A histidine in a loop marks this site on an HTH araC/xylS-type domain-containing protein from Alphaproteobacteria, and the binder designed against it is a nanobody (VHH). All structures and outcomes described here are computed predictions, and none comes from an experiment.

Target sequence, possibly one domain of the protein: MVAYNFQAQFAPDVESGRKRQTIRRDGKRRHARPGEAVQLYTGMRTKGCRQLGTGICTTSTYCAIREDGITLGNHPKVNIAEFARADGFRDFDHMKQWFRETHGLPFTGRLIAWEPQSS

Starting nanobody: QVQLQESGGGLVQAGGSLRLSCAASGSIRDFLVVGWYRQAPGKEREFVAGINVFGYTRYADSVKGRFTISRDNDTVYLQMNSLKPEDTAVYYCAADSTLFTFRREDMDYWGQGTQVTVSS

Structure prediction before any mutation:
């Protein structure tokens, strides 16, 4: 079981089930594997910590965000606009700017996707 | 425009086997997920099995151990063993290019369906 924290701006979409994926940097904490339970939170380091829901991981694969596009494992095509919306952004320009400002580009890490369990 | 086509349905006796196939007019590999759903008369369409582009599979509890979903470059298959009369339904292939879930409501592409009838 792996827990993921979400910024307040993404929390409504995660709670509603519109956002079912996140893109995270690889680090000391391991990421969920397919079939593994995920727990979804906002405000994890605060008194406002709240569970947004739970899910079962369906995908955990390499992901890179670049100025010119998105790499997703070895998948040959990525619908960039739809991918950005699935991740909680208006479009790819919005996603690209957010990643540029927050982490820098190119960003490399992992896509974690889940099927919601609790609505 | 992408079209999905099921094949392999038919009439079989209980305990028998069938293999369903789902092909796309383009490439089945362009989808993030492909699933099989079934609908018996008067019932809602229900999830049977799914596979994603990276090989993760999921099964409804009612078919675990009896059904196997698999794929090659061009086709997704559903091998159905130890068939029971309650498996009788129209079986639909569905796919999505956007989300990594198997929820019926999230599937954008559907085939026409193939009838599977299991006689006792």
């Amino acid at each position: 079981m792996v827990a993921y924290n979400f910024q307040a701006q993404f929390a409504p979409d995660v709670e509603s089930g519109r956002k079912r994926q996140t893109i995270r940097r690889d680090g000391k904490r391991r990421h969920a594997r397919p079939g593994e339970a995920v727990q979804l939170y906002t405000g994890m380091r605060t008194k406002g910590c709240r569970q947004l829901g739970t899910g079962i991981c369906t995908t955990s694969t390499y992901c890179a965000i670049r100025e010119d596009g998105i790499t997703l494992g070895n998948h040959p095509k990525v619908n960039i606009a739809e991918f950005a919306r699935a991740d909680g952004f208006r479009d790819f320009d919005h996603m690209k700017q957010w990643f540029r400002e927050t982490h820098g580009l190119p960003f490399t890490g992992r896509l974690i996707a889940w099927e919601p369990q609790s609505s | 425009q992408v079209q999905l086509q099921e094949s392999g349905g038919g009439l079989v006796q209980a305990g028998g086997s069938l293999r369903l196939s789902c092909a796309a007019s383009g490439s089945i590999r362009d989808f993030l997920v492909v699933g099989w759903y079934r609908q018996a008369p008067g019932k809602e369409r229900e999830f049977v099995a799914g596979i994603n582009v990276f090989g993760y599979t999921r099964y409804a509890d009612s078919v675990k151990g009896r059904f196997t979903i698999s794929r090659d470059n061009d086709t997704v298959y559903l091998q159905m063993n130890s068939l029971k009369p309650e498996d009788t339904a129209v079986y639909y292939c569905a796919a999505d290019s956007t989300l990594f879930t198997f929820r019926r409501e999230d599937m954008d592409y559907w085939g026409q369906g193939t009838q599977v009838t299991v006689s006792s």

Residues are numbered sequentially along each chain, not by an antibody scheme. The histidine is target His75, which meets the nanobody's CDR1 and CDR2. Its CDR3 lies over target Thr59, Leu72, Leu111 and Ala113 and reaches the charged target residues Arg20 and Glu115. Each round makes substitutions in the template, the best nanobody so far, and is compared with it.

## Round 1: F102Y

F102Y is inferior to the template by the score and is not kept. In CDR3, Phe102 hydrogen-bonds to target Glu115 through its backbone. Tyrosine adds only a hydroxyl, yet the variant cannot be placed reliably on the target. A backbone contact does not explain this sensitivity to the side chain.

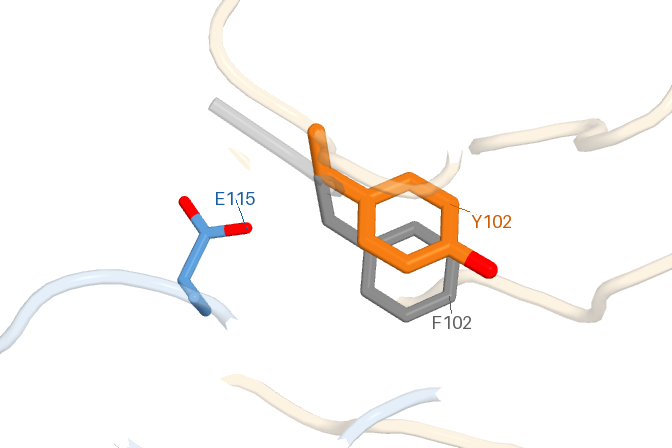
F102Y beside target Glu115, with the old side chain gray, the new one orange and target residues blue. These views use one predicted model apiece and draw its polar contacts as dashes; the text follows the consensus of the predictions, so the two can differ.

## Round 2: L99F

By the score, L99F is superior, and it becomes the template. Leu99 in CDR3 only grazes target Ala86, whereas Phe99 packs against both Ala86 and target Arg20. The gain plausibly comes from the broad ring, a good partner for an arginine side chain, and it outweighs the loss of packing between binder Thr98 and target Glu82.

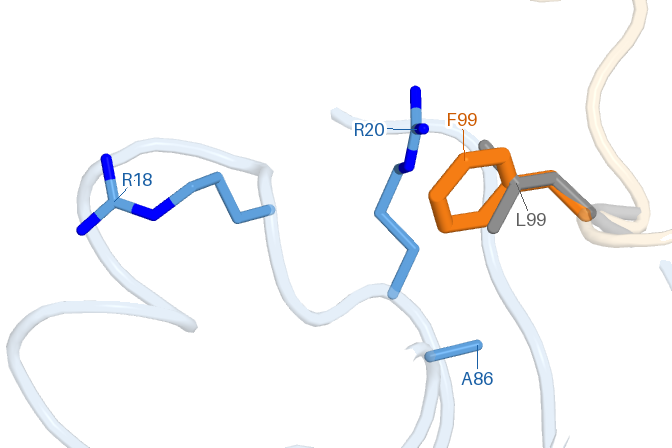
L99F with target Arg18, Arg20 and Ala86.

## Round 3: V53S

V53S proves superior by the score and is carried forward. Val53 in CDR2 rests against target His75, and serine keeps that contact while adding a hydrogen bond. Binder Asp30 also gains a backbone hydrogen bond to His75 and a salt bridge with target Lys77, although binder Phe54 and Thr98 lose contact with target Gly73 and Glu82, respectively. A small hydroxyl side chain appears to suit the polar histidine ring.

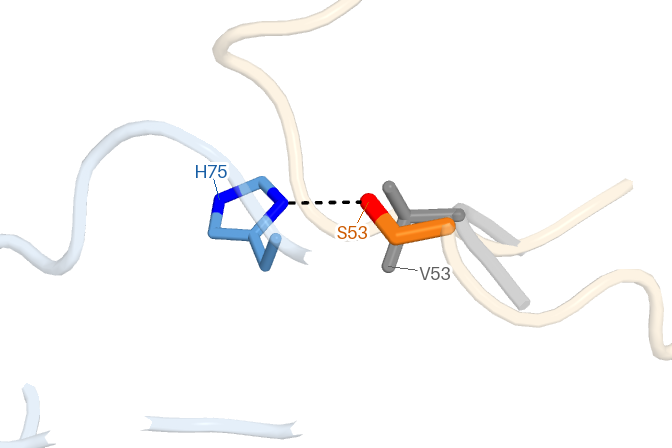
V53S next to target His75.

## Round 4: Y56F+F99L+F100I+T101H

Y56F+F99L+F100I+T101H is far inferior by the score, so the template stands. Binder Phe100 packs against target Thr59, Leu72, Phe83, Leu111 and Ala113, with a backbone hydrogen bond to target Thr58. Isoleucine retains only Thr59 and Ala113. In the binder, Leu99 has no lasting contact, Phe56 loses target Pro34, and His101 trades target Glu115 for Arg20. Packing on target His75 also thins, and the salt bridge from binder Asp106 to Arg20 disappears. Underfilling the hydrophobic patch is a likely cost, but no single substitution can be blamed.

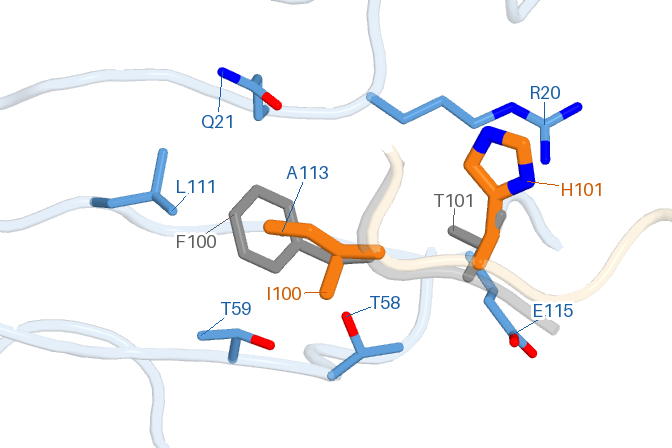
F100I+T101H with target Arg20, Thr58, Thr59, Leu111, Ala113 and Glu115.

## Round 5: N52L+Y56R+F99Q+F100L

The score rates N52L+Y56R+F99Q+F100L far inferior, and it is discarded. No dependable binding geometry emerges. Leucine cannot make the side-chain hydrogen bonds of binder Asn52 to target Thr58 and Thr59. The other substitutions remove three rings that rest on the target, including those near its Pro34, Arg20 and Leu111. These effects cannot be separated.

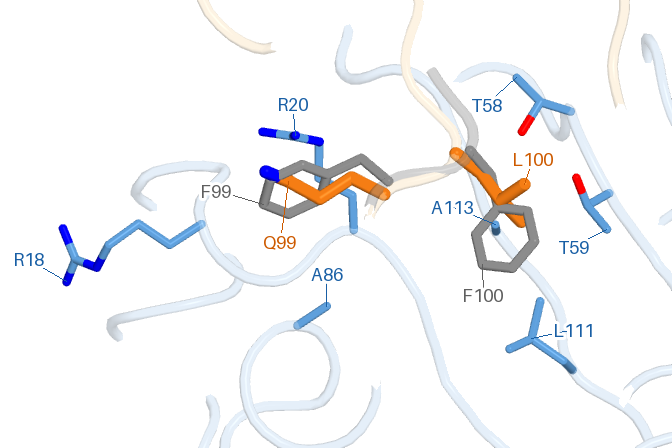
F100L+F99Q, with the variant overlaid on the earlier design's pose, near target Arg20, Thr59, Ala86, Leu111 and Ala113.

## Round 6: F102I

With F102I, the design is far inferior by the score, and Phe102 stays. In this template the residue only brushes target Glu115, yet isoleucine leaves the placement of the nanobody uncertain. Since tyrosine also fares poorly, phenylalanine's exact shape may help organize CDR3, though the contacts do not show this.

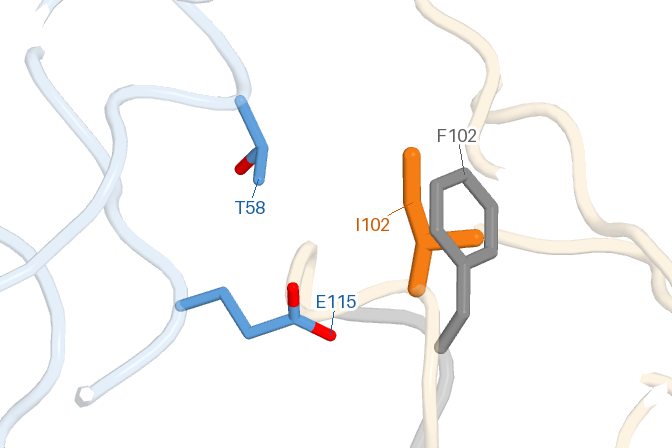
F102I near target Thr58 and Glu115.

## Round 7: N52D

N52D comes out far inferior by the score and is dropped. Asn52 in CDR2 hydrogen-bonds to target Thr59 and to the backbone of target Thr58, but aspartate keeps only the Thr59 bond. A carboxylate cannot donate a hydrogen to a backbone carbonyl as an amide can, which probably explains the loss. The salt bridge to target Lys77 and the packing of binder Tyr56 on Thr58 also go, and new contacts with target Gly73 and Arg20 do not compensate.

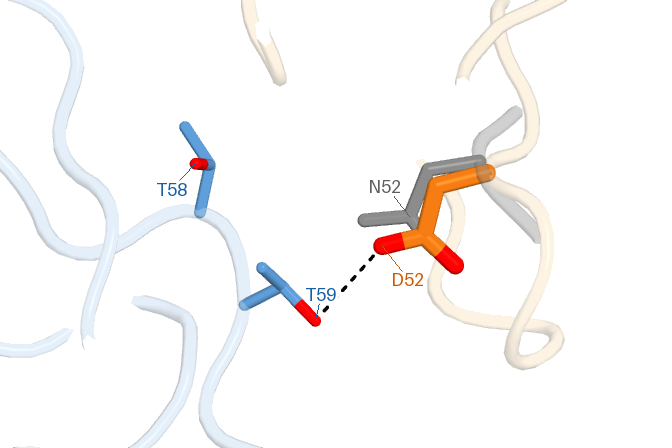
N52D with target Thr58 and Thr59.

## Round 8: L32Y

L32Y is superior by the score and joins the template. Leu32 in CDR1 packs against target His75, while tyrosine spans both His75 and target Leu72. The longer aromatic side chain seems to link the histidine loop to the hydrophobic patch. Binder Tyr56 and Arg103 also gain packing, on target Gly35 and Glu115, respectively.

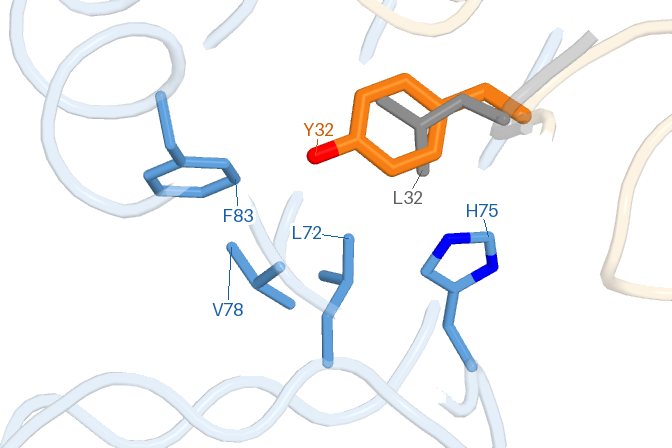
L32Y among target Leu72, His75, Val78 and Phe83.

## Round 9: E105R

By the score, E105R is far inferior, and Glu105 is retained. Neither side chain at this CDR3 position makes a persistent target contact. Elsewhere, the backbone hydrogen bonds from binder Asp30 to target His75 and from binder Phe102 to target Glu115 vanish, as does the packing of binder Arg103 on Glu115. Contacts are gained with target Ala86 and Arg20. The charge reversal may disturb the loop or be unwelcome near the target's arginines, but the cause is unclear.

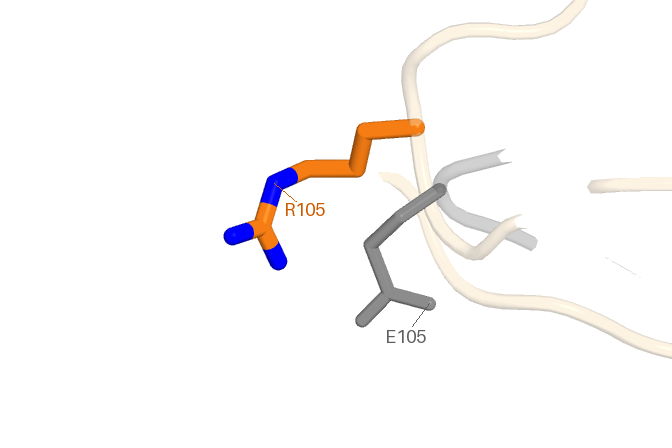
E105R, with no target residue close enough to be drawn.

## Round 10: F31S+N52D+Y56H+T101L

F31S+N52D+Y56H+T101L ranks as far inferior by the score and is set aside. The variant has no trustworthy pose. In the template, binder Phe31 skims target His75, binder Tyr56 covers target Pro34, Gly35 and Thr58, and binder Thr101 lies against target Glu115. N52D is already very costly alone, so this round says little about the other three substitutions.

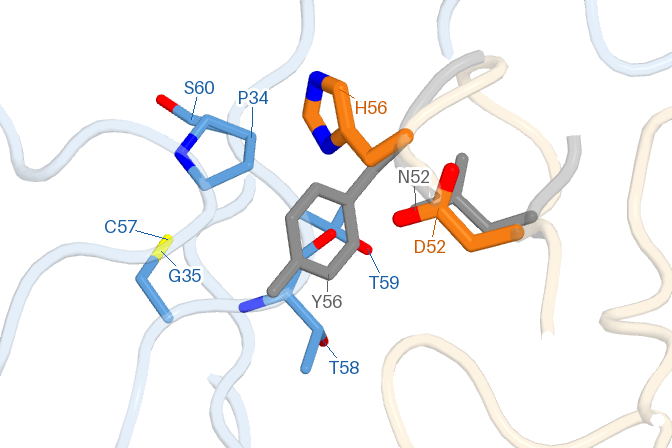
Y56H+N52D, with the variant superposed on the earlier design's pose, near target Pro34, Gly35, Thr58 and Thr59.

## Round 11: R103P

R103P yields a design far inferior by the score, leaving the template unchanged. Arg103 in CDR3 packs against target Glu115 but sits close to the like charge of target Arg20. Proline removes that repulsion, yet the complex is no longer predicted with confidence. The lost packing or proline's constraint on the backbone could be responsible.

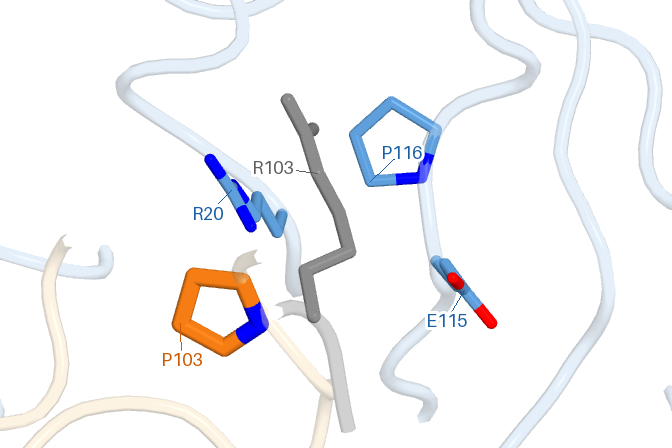
R103P with target Arg20, Glu115 and Pro116.

## Round 12: D108S

D108S is about level with the template by the score and is not adopted. Neither aspartate nor serine at this CDR3 position holds a contact with the target, consistent with the small effect of removing the charge.

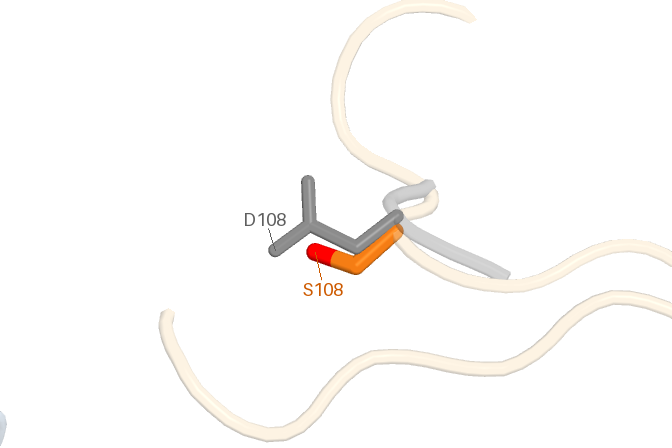
D108S, with no target residue near enough to appear.

## Round 13: F31L+Y32R+F102L+D106S

The score places F31L+Y32R+F102L+D106S as far inferior, and none of it is kept. Its position on the target is unresolved. It replaces binder Phe31 at the edge of target His75, the Tyr32 ring that spans target Leu72 and His75, and the sensitive binder Phe102. It also removes the charge that pairs binder Asp106 with target Arg20. Any of these could contribute.

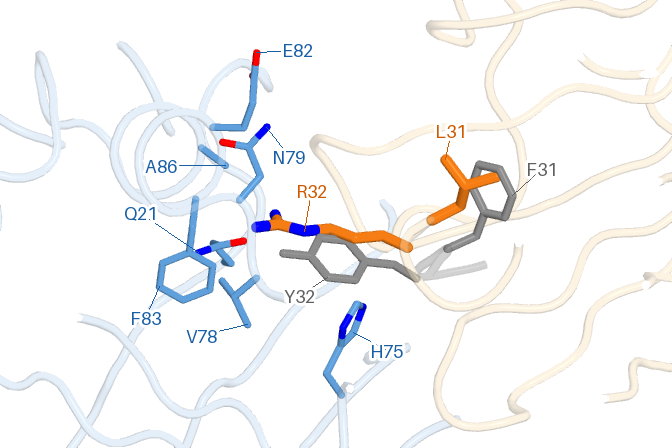
Y32R+F31L near target His75, Val78, Glu82 and Phe83.

## Round 14: F99I

F99I is inferior by the score, so Phe99 remains. Both side chains pack against target Arg20, and the contacts alone do not account for the difference. Together with round 2, the result suggests that a flat ring suits this arginine better than a branched aliphatic group does.

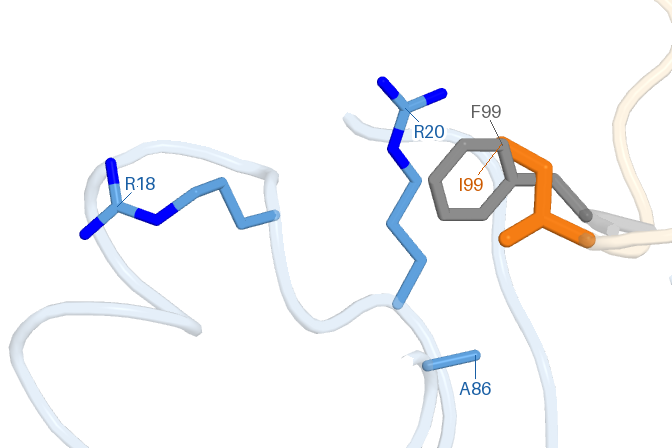
F99I with target Arg18, Arg20 and Ala86.

## Round 15: S97T+T98V+F99W+T101S

For S97T+T98V+F99W+T101S, the outcome is superior by the score, and all four CDR3 substitutions enter the template. Trp99 keeps the packing on target Arg20 and extends it to target Arg18. Binder positions 97 and 98 remain only marginally in touch with target Glu82, and Ser101 has less contact with target Glu115 than threonine has. The larger ring fits the trend at position 99, but its contribution is not isolated.

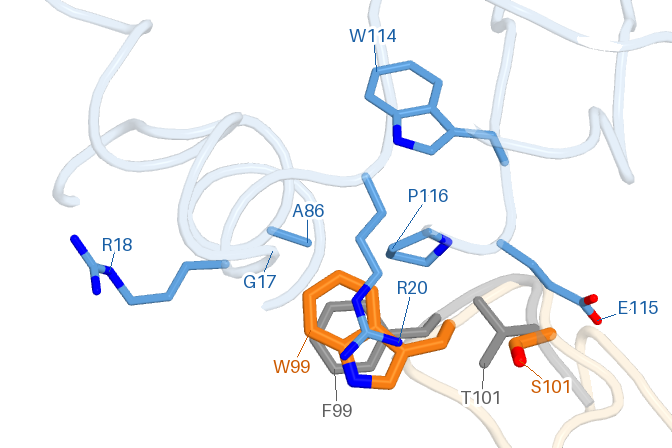
F99W+T101S with target Arg18, Arg20, Ala86 and Glu115.

## Round 16: F54W

The score finds F54W superior, and it is retained. Phe54 in CDR2 packs against target Thr59, Thr61, Leu72, Gly73 and His75. Tryptophan keeps the packing on both threonines and His75, and forms hydrogen bonds to Thr61 and the Leu72 backbone. Its indole NH offers a donor that phenylalanine lacks, which likely suits this partly polar surface. Binder Phe100 and Phe102 gain packing on target Phe83 and Thr58, respectively, while binder Tyr56 loses Thr58.

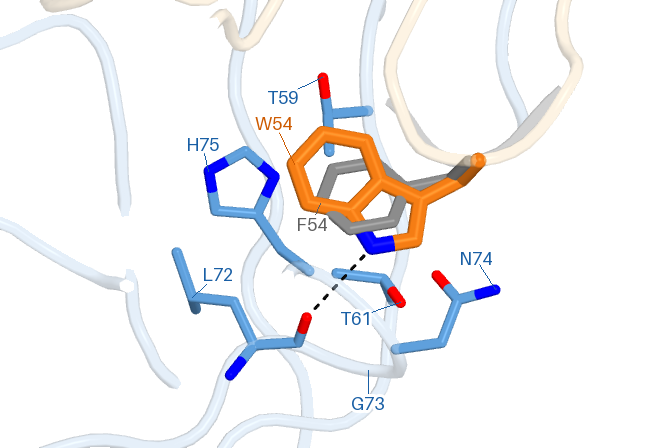
F54W with target Thr59, Thr61, Leu72, Gly73 and His75.

## The final design and the site

The best design is that of round 16, carrying L32Y+V53S+F54W+S97T+T98V+L99W+T101S relative to the start. It is far superior to the starting nanobody by the score, and its interface is predicted with confidence.

Final nanobody: QVQLQESGGGLVQAGGSLRLSCAASGSIRDFYVVGWYRQAPGKEREFVAGINSWGYTRYADSVKGRFTISRDNDTVYLQMNSLKPEDTAVYYCAADTVWFSFRREDMDYWGQGTQVTVSS

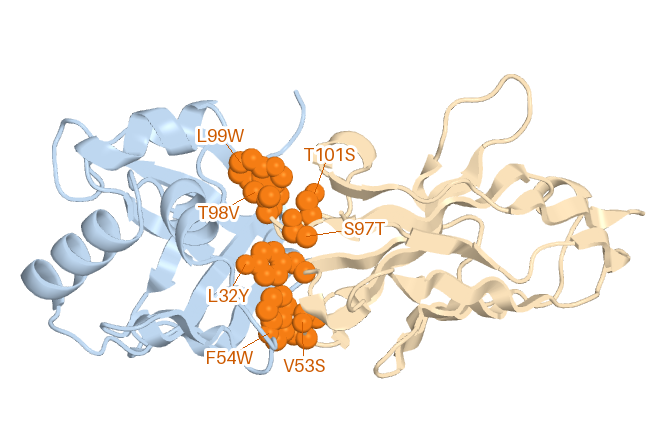
The whole final complex, with the target pale blue, the binder pale orange and side chains that differ from the start as orange spheres.

Around target His75, the predictions favor aromatic packing combined with hydrogen bonds: tyrosine at binder position 32, serine at 53 and tryptophan at 54, supported by the backbone of binder Asp30. At binder position 52 they favor asparagine, whose amide can bond to the backbone of target Thr58. Binder Phe100 covers the patch around target Leu72, Phe83, Leu111 and Ala113, and binder Tyr56 rests on target Pro34, although neither is varied alone.

On the charged side, the predictions favor a large ring at binder position 99 against target Arg18 and Arg20, and phenylalanine at 102, whose backbone bonds to target Glu115. Binder Arg58 and Asp106 form salt bridges with target Glu115 and Arg20, respectively, and binder Arg103 lies along target Glu115 and Pro116. The predictions disfavor aspartate at binder position 52, branched aliphatic side chains at 99, tyrosine or isoleucine at 102, proline at 103 and arginine at 105, even though that last position has no lasting contact with the target.